Researcher: The target is an Imm50 family immunity protein from Propionibacterium: MRRSNVEYPLHDWWAANISGSRGLFEVFGGRPANLDAAVCNAIRFDPFPSSAFLEIELADFPDEPPPRWVSNEYDTVALKIQMTGCHDLSASGTLEPCSITITPSTEGNYTVLASDNFNFSFAAKYSLISTMRAIKSSRTNGQFEIG

The starting antibody Fv, with heavy and light chains each numbered sequentially, is: VH: EVQLQQSGPELVQPGASVKISCKTSGYSLIFFYMHWVKQSHGKSLEWIGGIDFAFDITSYKQSFKDKATLTVDKSSSTAYMELNSLTSEDSAVYYCATTTLLYWGQGTLVTVSA VL: DILLTQSPAILSVSPGERVSFSCRASQSVGSAVHWFQQRINGSPRLLIEYATTLASGIPSRFSGSGSGTDFTLTINSVESEDIADYYCQQYYYEPLTFGSGTKLEIK

Modeller: All structures and binding changes here come from computer prediction, not laboratory measurement.

Researcher: How would heavy D52I, in CDR-H2, change the interaction with the target?

Modeller: It is predicted to weaken it greatly. The aspartate hydrogen-bonds to the backbone of target G20, S21 and R22, where a helix begins. Isoleucine cannot make those bonds, which probably explains why the mutant has no reliable placement.

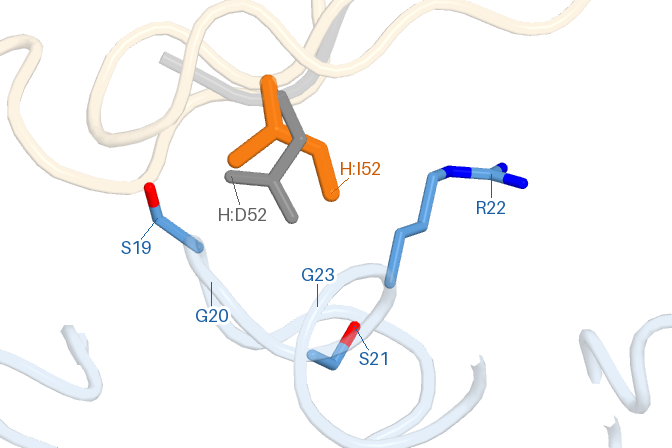
Heavy D52I overlaid on the earlier pose near target S19 to G23, with the old side chain gray, the new one orange and the target blue. In every panel, a dashed line is a polar contact in that particular model; the text goes by what most predictions agree on, which may be fewer bonds.

Researcher: What is your best estimate for heavy T99F, in CDR-H3: does it strengthen, weaken or preserve binding?

Modeller: Weakens, and sharply, by this estimate. The small threonine rests against target N17, whereas with phenylalanine the docking becomes uncertain. A bulky ring may not fit beside that polar residue.

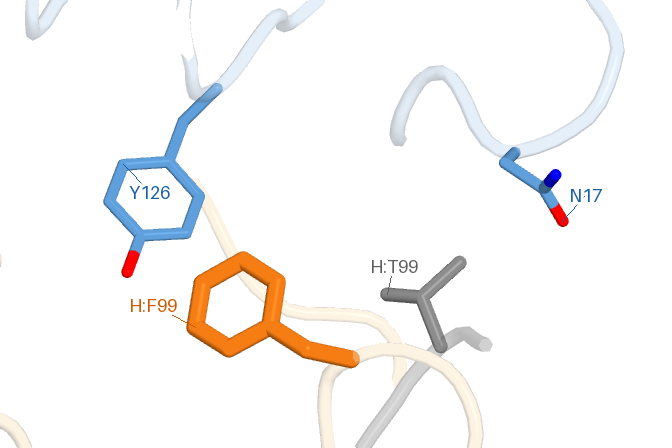
Heavy T99F with target N17 and Y126.

Researcher: Tighter or looser binding after light L96V, in CDR-L3?

Modeller: Looser, the prediction says. The leucine only grazes target L10, yet shortening it leaves no dependable binding arrangement. So faint a contact hardly explains the loss.

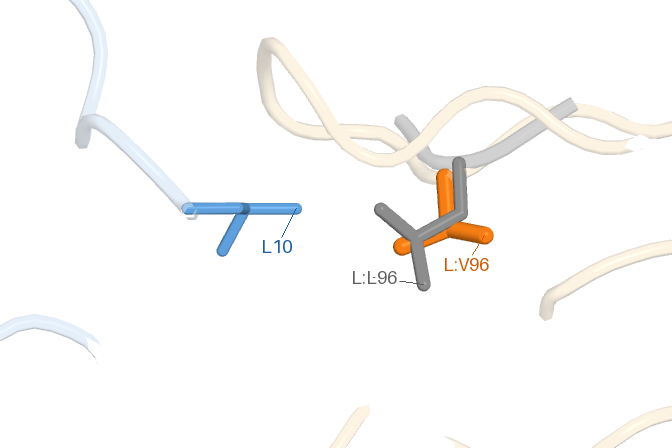
Light L96V beside target L10.

Researcher: How would heavy F55L, in CDR-H2, affect the interaction?

Modeller: It would be expected to weaken it considerably. The ring lies against target G20, I129 and M132, and the leucine mutant cannot be positioned with confidence. Leucine is also hydrophobic, so I infer that this patch needs the ring's reach and flat face.

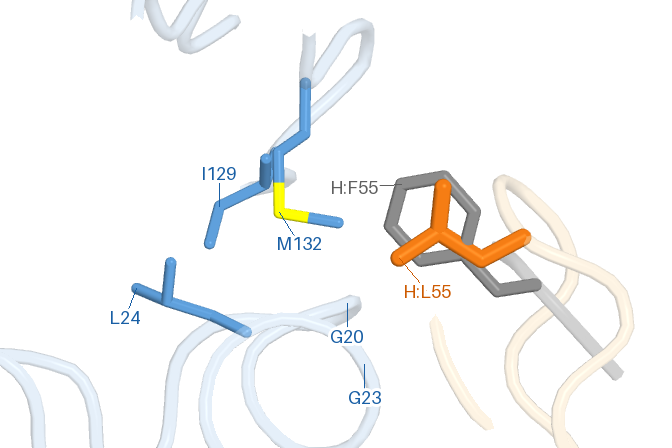
Heavy F55L among target G20, G23, L24, I129 and M132.

Researcher: Would you estimate that heavy F32M, heavy Y33E and light Y91Q together strengthen, weaken or preserve binding?

Modeller: They roughly preserve it, by this estimate, but in a different pose. Originally, heavy F32 in CDR-H1 meets target Y126, heavy Y33 hydrogen-bonds to target R22, and light Y91 in CDR-L3 covers target L10 and H11. Now the methionine skims target Q82, S130 and T131, the glutamate forms a salt bridge with target R133, and the glutamine brushes target R68. That says little about each swap in the original pose, and the starting design remains the running best.

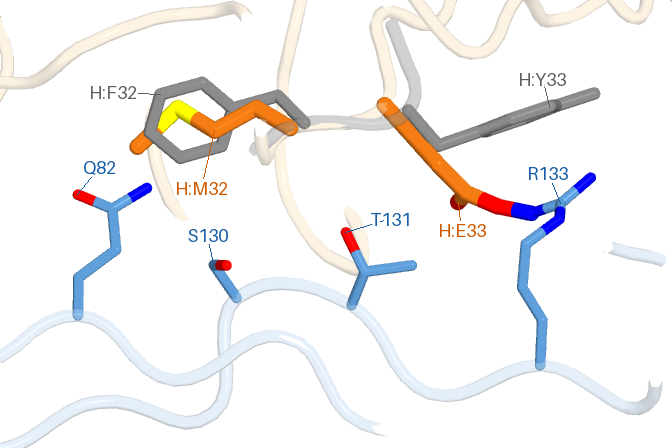
Heavy F32M and Y33E near target Q82, S130, T131 and R133, with the old binder overlaid on the new pose.

Researcher: Tighter or looser after light Y93K, in CDR-L3?

Modeller: Tighter, as modelled. The tyrosine simply leans on target E7. Lysine keeps that contact and adds a salt bridge, so matching the acidic residue with a positive charge probably helps. Light Y92 also gains a backbone hydrogen bond to target H11. This mutant becomes the running best.

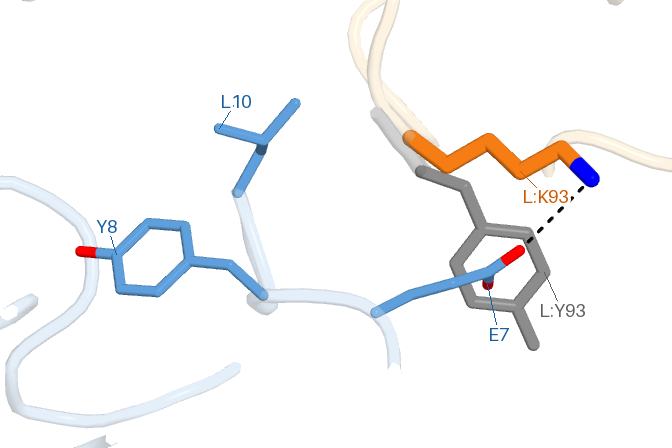
Light Y93K with target E7, Y8 and L10.

Researcher: How would heavy Y33W change the interaction from there?

Modeller: It would weaken it severely, according to the prediction. The tyrosine lies along target R22 and hydrogen-bonds to it, while tryptophan leaves the complex without a trustworthy arrangement. Aromatic rings often suit arginine, but this double ring may be too large for the space.

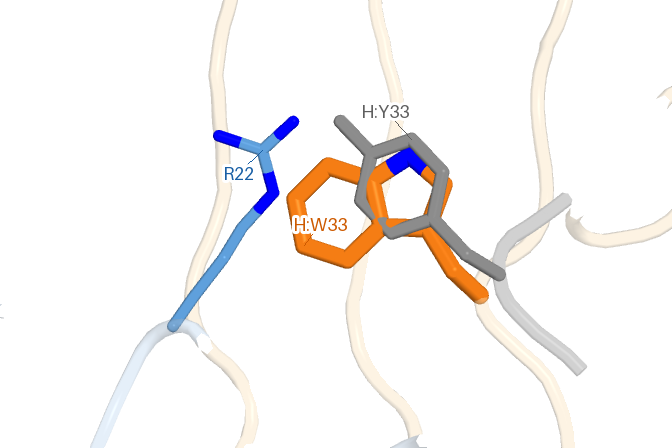
Heavy Y33W beside target R22.

Researcher: Your best estimate for heavy A54L, in CDR-H2: stronger, weaker or preserved?

Modeller: Weaker, by this estimate. Alanine sits at the fringe of target S19, G20 and L128. Leucine presses more fully against the latter two, and heavy F55 picks up target G23. The added contact doesn't explain the decline, though the bulk might nudge the loop out of its preferred fit.

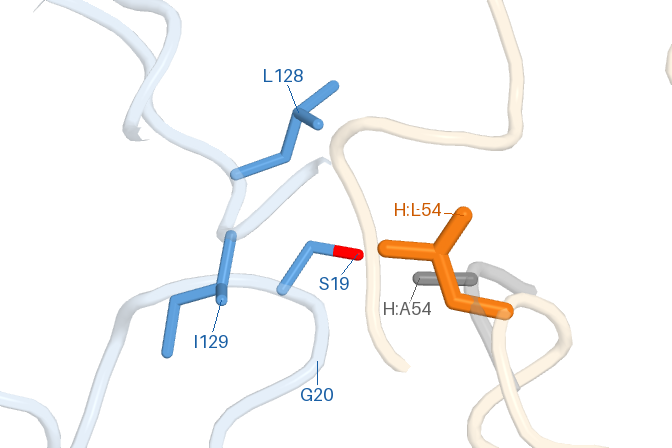
Heavy A54L near target S19, G20, L128 and I129.

Researcher: Tighter or looser with heavy F31P, in CDR-H1?

Modeller: Much looser, in the prediction. The phenylalanine spreads across target strand residues Q82, T84, Y126, S127 and L128. With proline, no convincing complex emerges. Losing that broad cover is the likely cause, and proline may also distort the loop.

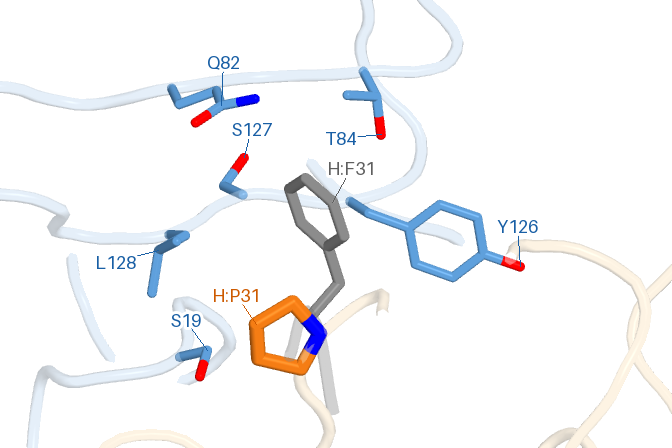
Heavy F31P with target S19, Q82, T84 and Y126 to L128.

Researcher: How would heavy F32Y, F55L and I57L together change the interaction?

Modeller: They are predicted to weaken it greatly. In the running best, heavy F32 contacts target Y126, heavy F55 target G20 and M132, and heavy I57 in CDR-H2 target R22. The mutant's placement is too uncertain to assign new contacts. Heavy F55L was damaging alone and could be enough here, so the other swaps can't be judged.

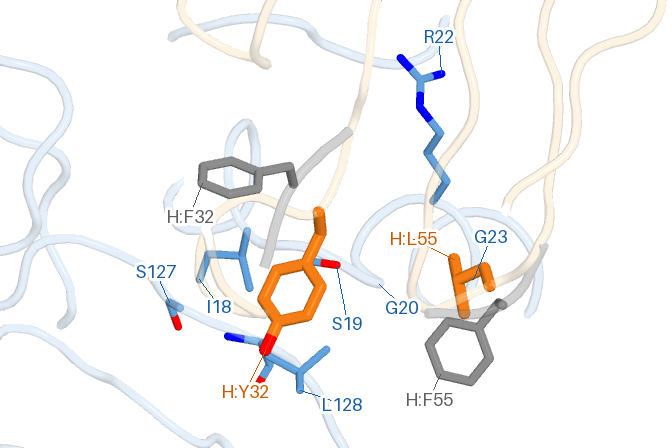
Heavy F55L and F32Y overlaid on the earlier pose near target S19, G20, R22 and L128.

Researcher: Does heavy F53A, in CDR-H2, strengthen, weaken or preserve binding, at your best estimate?

Modeller: Strengthens, by this estimate. The phenylalanine has no consistent contact with the target, and alanine just brushes target S19. Elsewhere, framework residue heavy V2 comes against target Y126. Removing an unused ring may let the heavy chain settle better, though the local contacts explain little. The swap joins light Y93K in the running best.

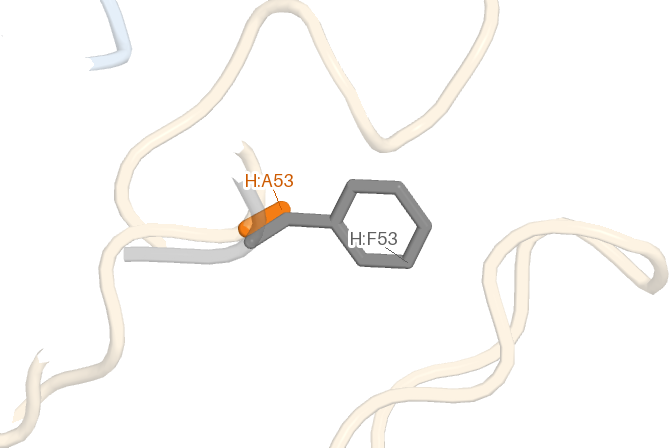
Heavy F53A, with no target residue close enough to be drawn.

Researcher: Tighter or looser after heavy F31G?

Modeller: Far looser, as computed. Glycine keeps only glancing contact with target S19, S127 and L128, giving up the ring's hold on target Q82, T84 and Y126. Light Y91 gains target N17, but it and light A32 both lose target H11. Taken with the proline mutant, this suggests the ring itself matters.

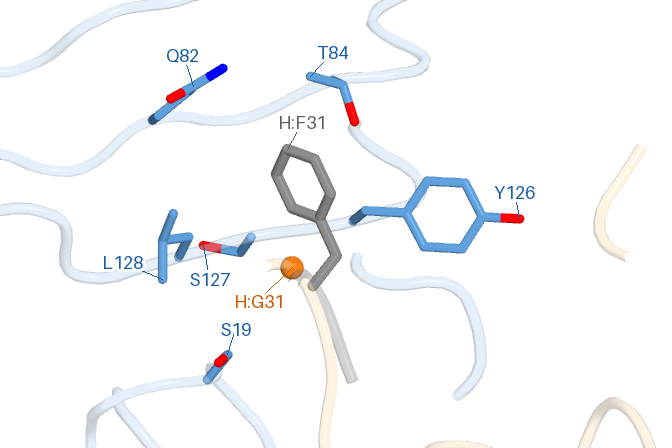
Heavy F31G against target S19, Q82, T84 and Y126 to L128.

Researcher: How would light Y91W change the interaction?

Modeller: It would strengthen it, in the prediction. Tyrosine contacts target L10 and H11. Tryptophan concentrates on target L10, lying against it and hydrogen-bonding to its backbone, presumably through the ring NH. Light Y50 gains target H11, while light A32 loses it, light Y92 loses its backbone bond there, and light E94 leaves target L10. The new bond and broader ring apparently outweigh those losses, and the running best takes on this swap.

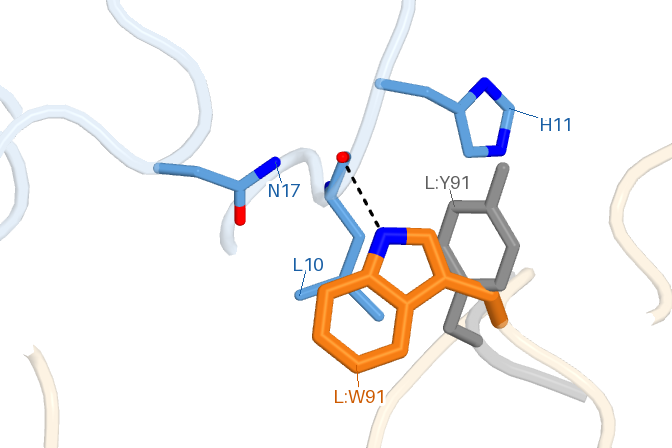
Light Y91W with target L10, H11 and N17.

Researcher: What is your estimate for heavy Y27K, D52A and I57A together: strengthened, weakened or preserved?

Modeller: Heavily weakened, by this estimate. Heavy Y27 in CDR-H1 rests on target T84 and Y126, heavy D52 bonds to the backbone of target G20, and heavy I57 meets target R22 and E26. With all of them replaced, the binder finds no credible position. That fits the earlier sensitivity of heavy D52, but the blame can't be divided.

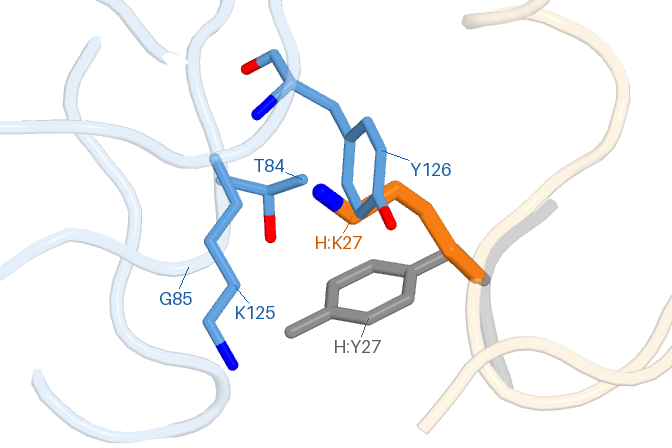
Heavy Y27K overlaid on the earlier pose near target T84, G85, K125 and Y126.

Researcher: Tighter or looser with heavy Y33W, now on the current running best?

Modeller: Looser is the prediction, though less drastically than before. Here tyrosine touches target R22 without a hydrogen bond, and tryptophan keeps that contact. Heavy D52 gains a hydrogen bond to target S19 and light W91 reaches target N17, but heavy F55 loses target M132. The larger ring may be displacing its neighbours.

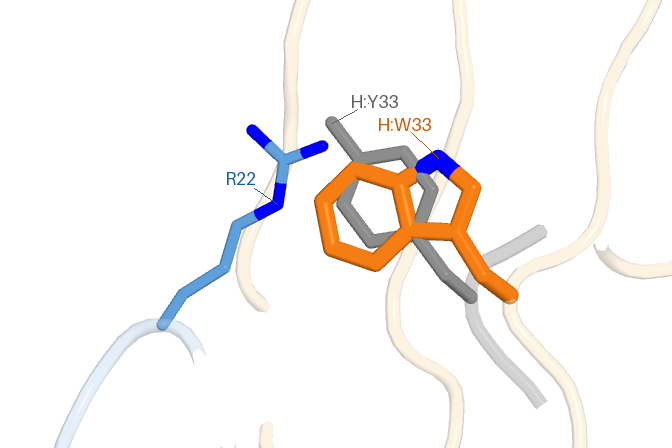
Heavy Y33W on the updated design, beside target R22.

Researcher: How would heavy L29I, heavy Y33F and light A32V together change the interaction?

Modeller: They are expected to strengthen it. Heavy position 29, in CDR-H1, makes no lasting target contact with either side chain. Heavy F33 stays against target R22, so the hydroxyl seems dispensable here. In CDR-L1, light V32 makes fuller contact with target H11 than alanine does. Heavy A54 settles against target S19, light Y92 regains its backbone bond to target H11, and light E94 returns to target L10, while light Y50 loses target H11. No swap can take the credit alone, and all enter the running best.

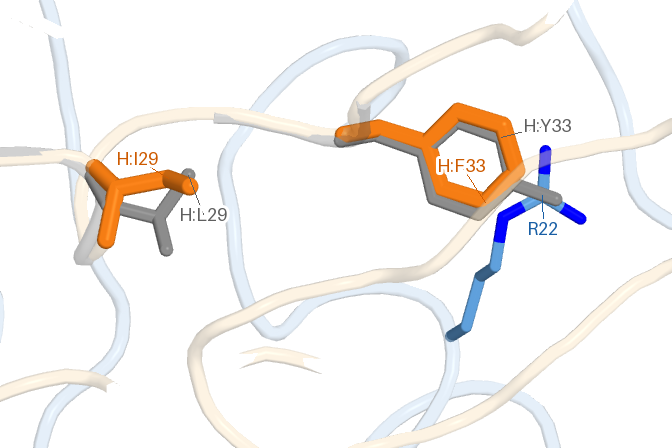
Heavy Y33F and L29I, with target R22.

Researcher: Which design comes out best overall?

Modeller: That last mutant, carrying heavy L29I, Y33F and F53A with light A32V, Y91W and Y93K. Its interface is confidently modelled, and it is predicted to bind far better than the start.

Its sequence is: VH: EVQLQQSGPELVQPGASVKISCKTSGYSIIFFFMHWVKQSHGKSLEWIGGIDAAFDITSYKQSFKDKATLTVDKSSSTAYMELNSLTSEDSAVYYCATTTLLYWGQGTLVTVSA VL: DILLTQSPAILSVSPGERVSFSCRASQSVGSVVHWFQQRINGSPRLLIEYATTLASGIPSRFSGSGSGTDFTLTINSVESEDIADYYCQQWYKEPLTFGSGTKLEIK

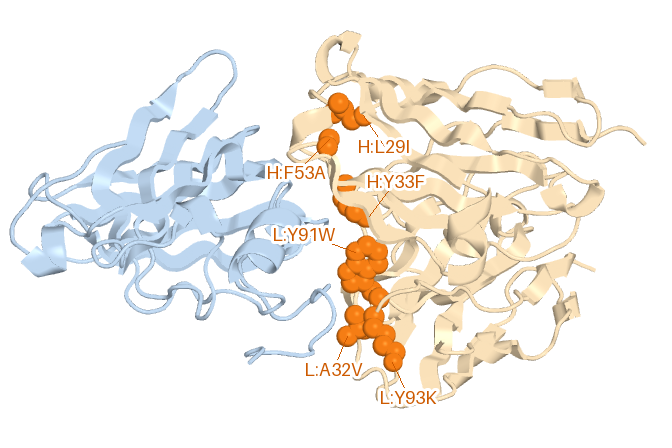
The final complex, with the target pale blue, the binder pale orange and side chains that differ from the start as orange spheres.

Researcher: What does this target want from a binder?

Modeller: The predictions favor aromatic cover on its strands, especially heavy F31 across target Q82, T84 and Y126 to L128, flanked by heavy Y27 and F32. Around the start of the helix, they favor heavy D52 bonding to the backbone of target G20, and heavy F55 spanning target G20 and M132. Target R22 takes a single aromatic ring at heavy 33, along with heavy I57 and a salt bridge from light E94.

At target L10 and H11, they favor tryptophan at light 91, with light V32 and Y92 alongside. Lysine at light 93 helps when introduced, although its bridge to target E7 is not among the final contacts. Light E49 and S56 supply hydrogen bonds to target E107.

They favor small side chains at heavy 53, 54 and 99. The swaps to avoid, by these predictions, remove the rings at heavy 31 or 55, make heavy 52 nonpolar, put tryptophan at heavy 33 or shorten light L96.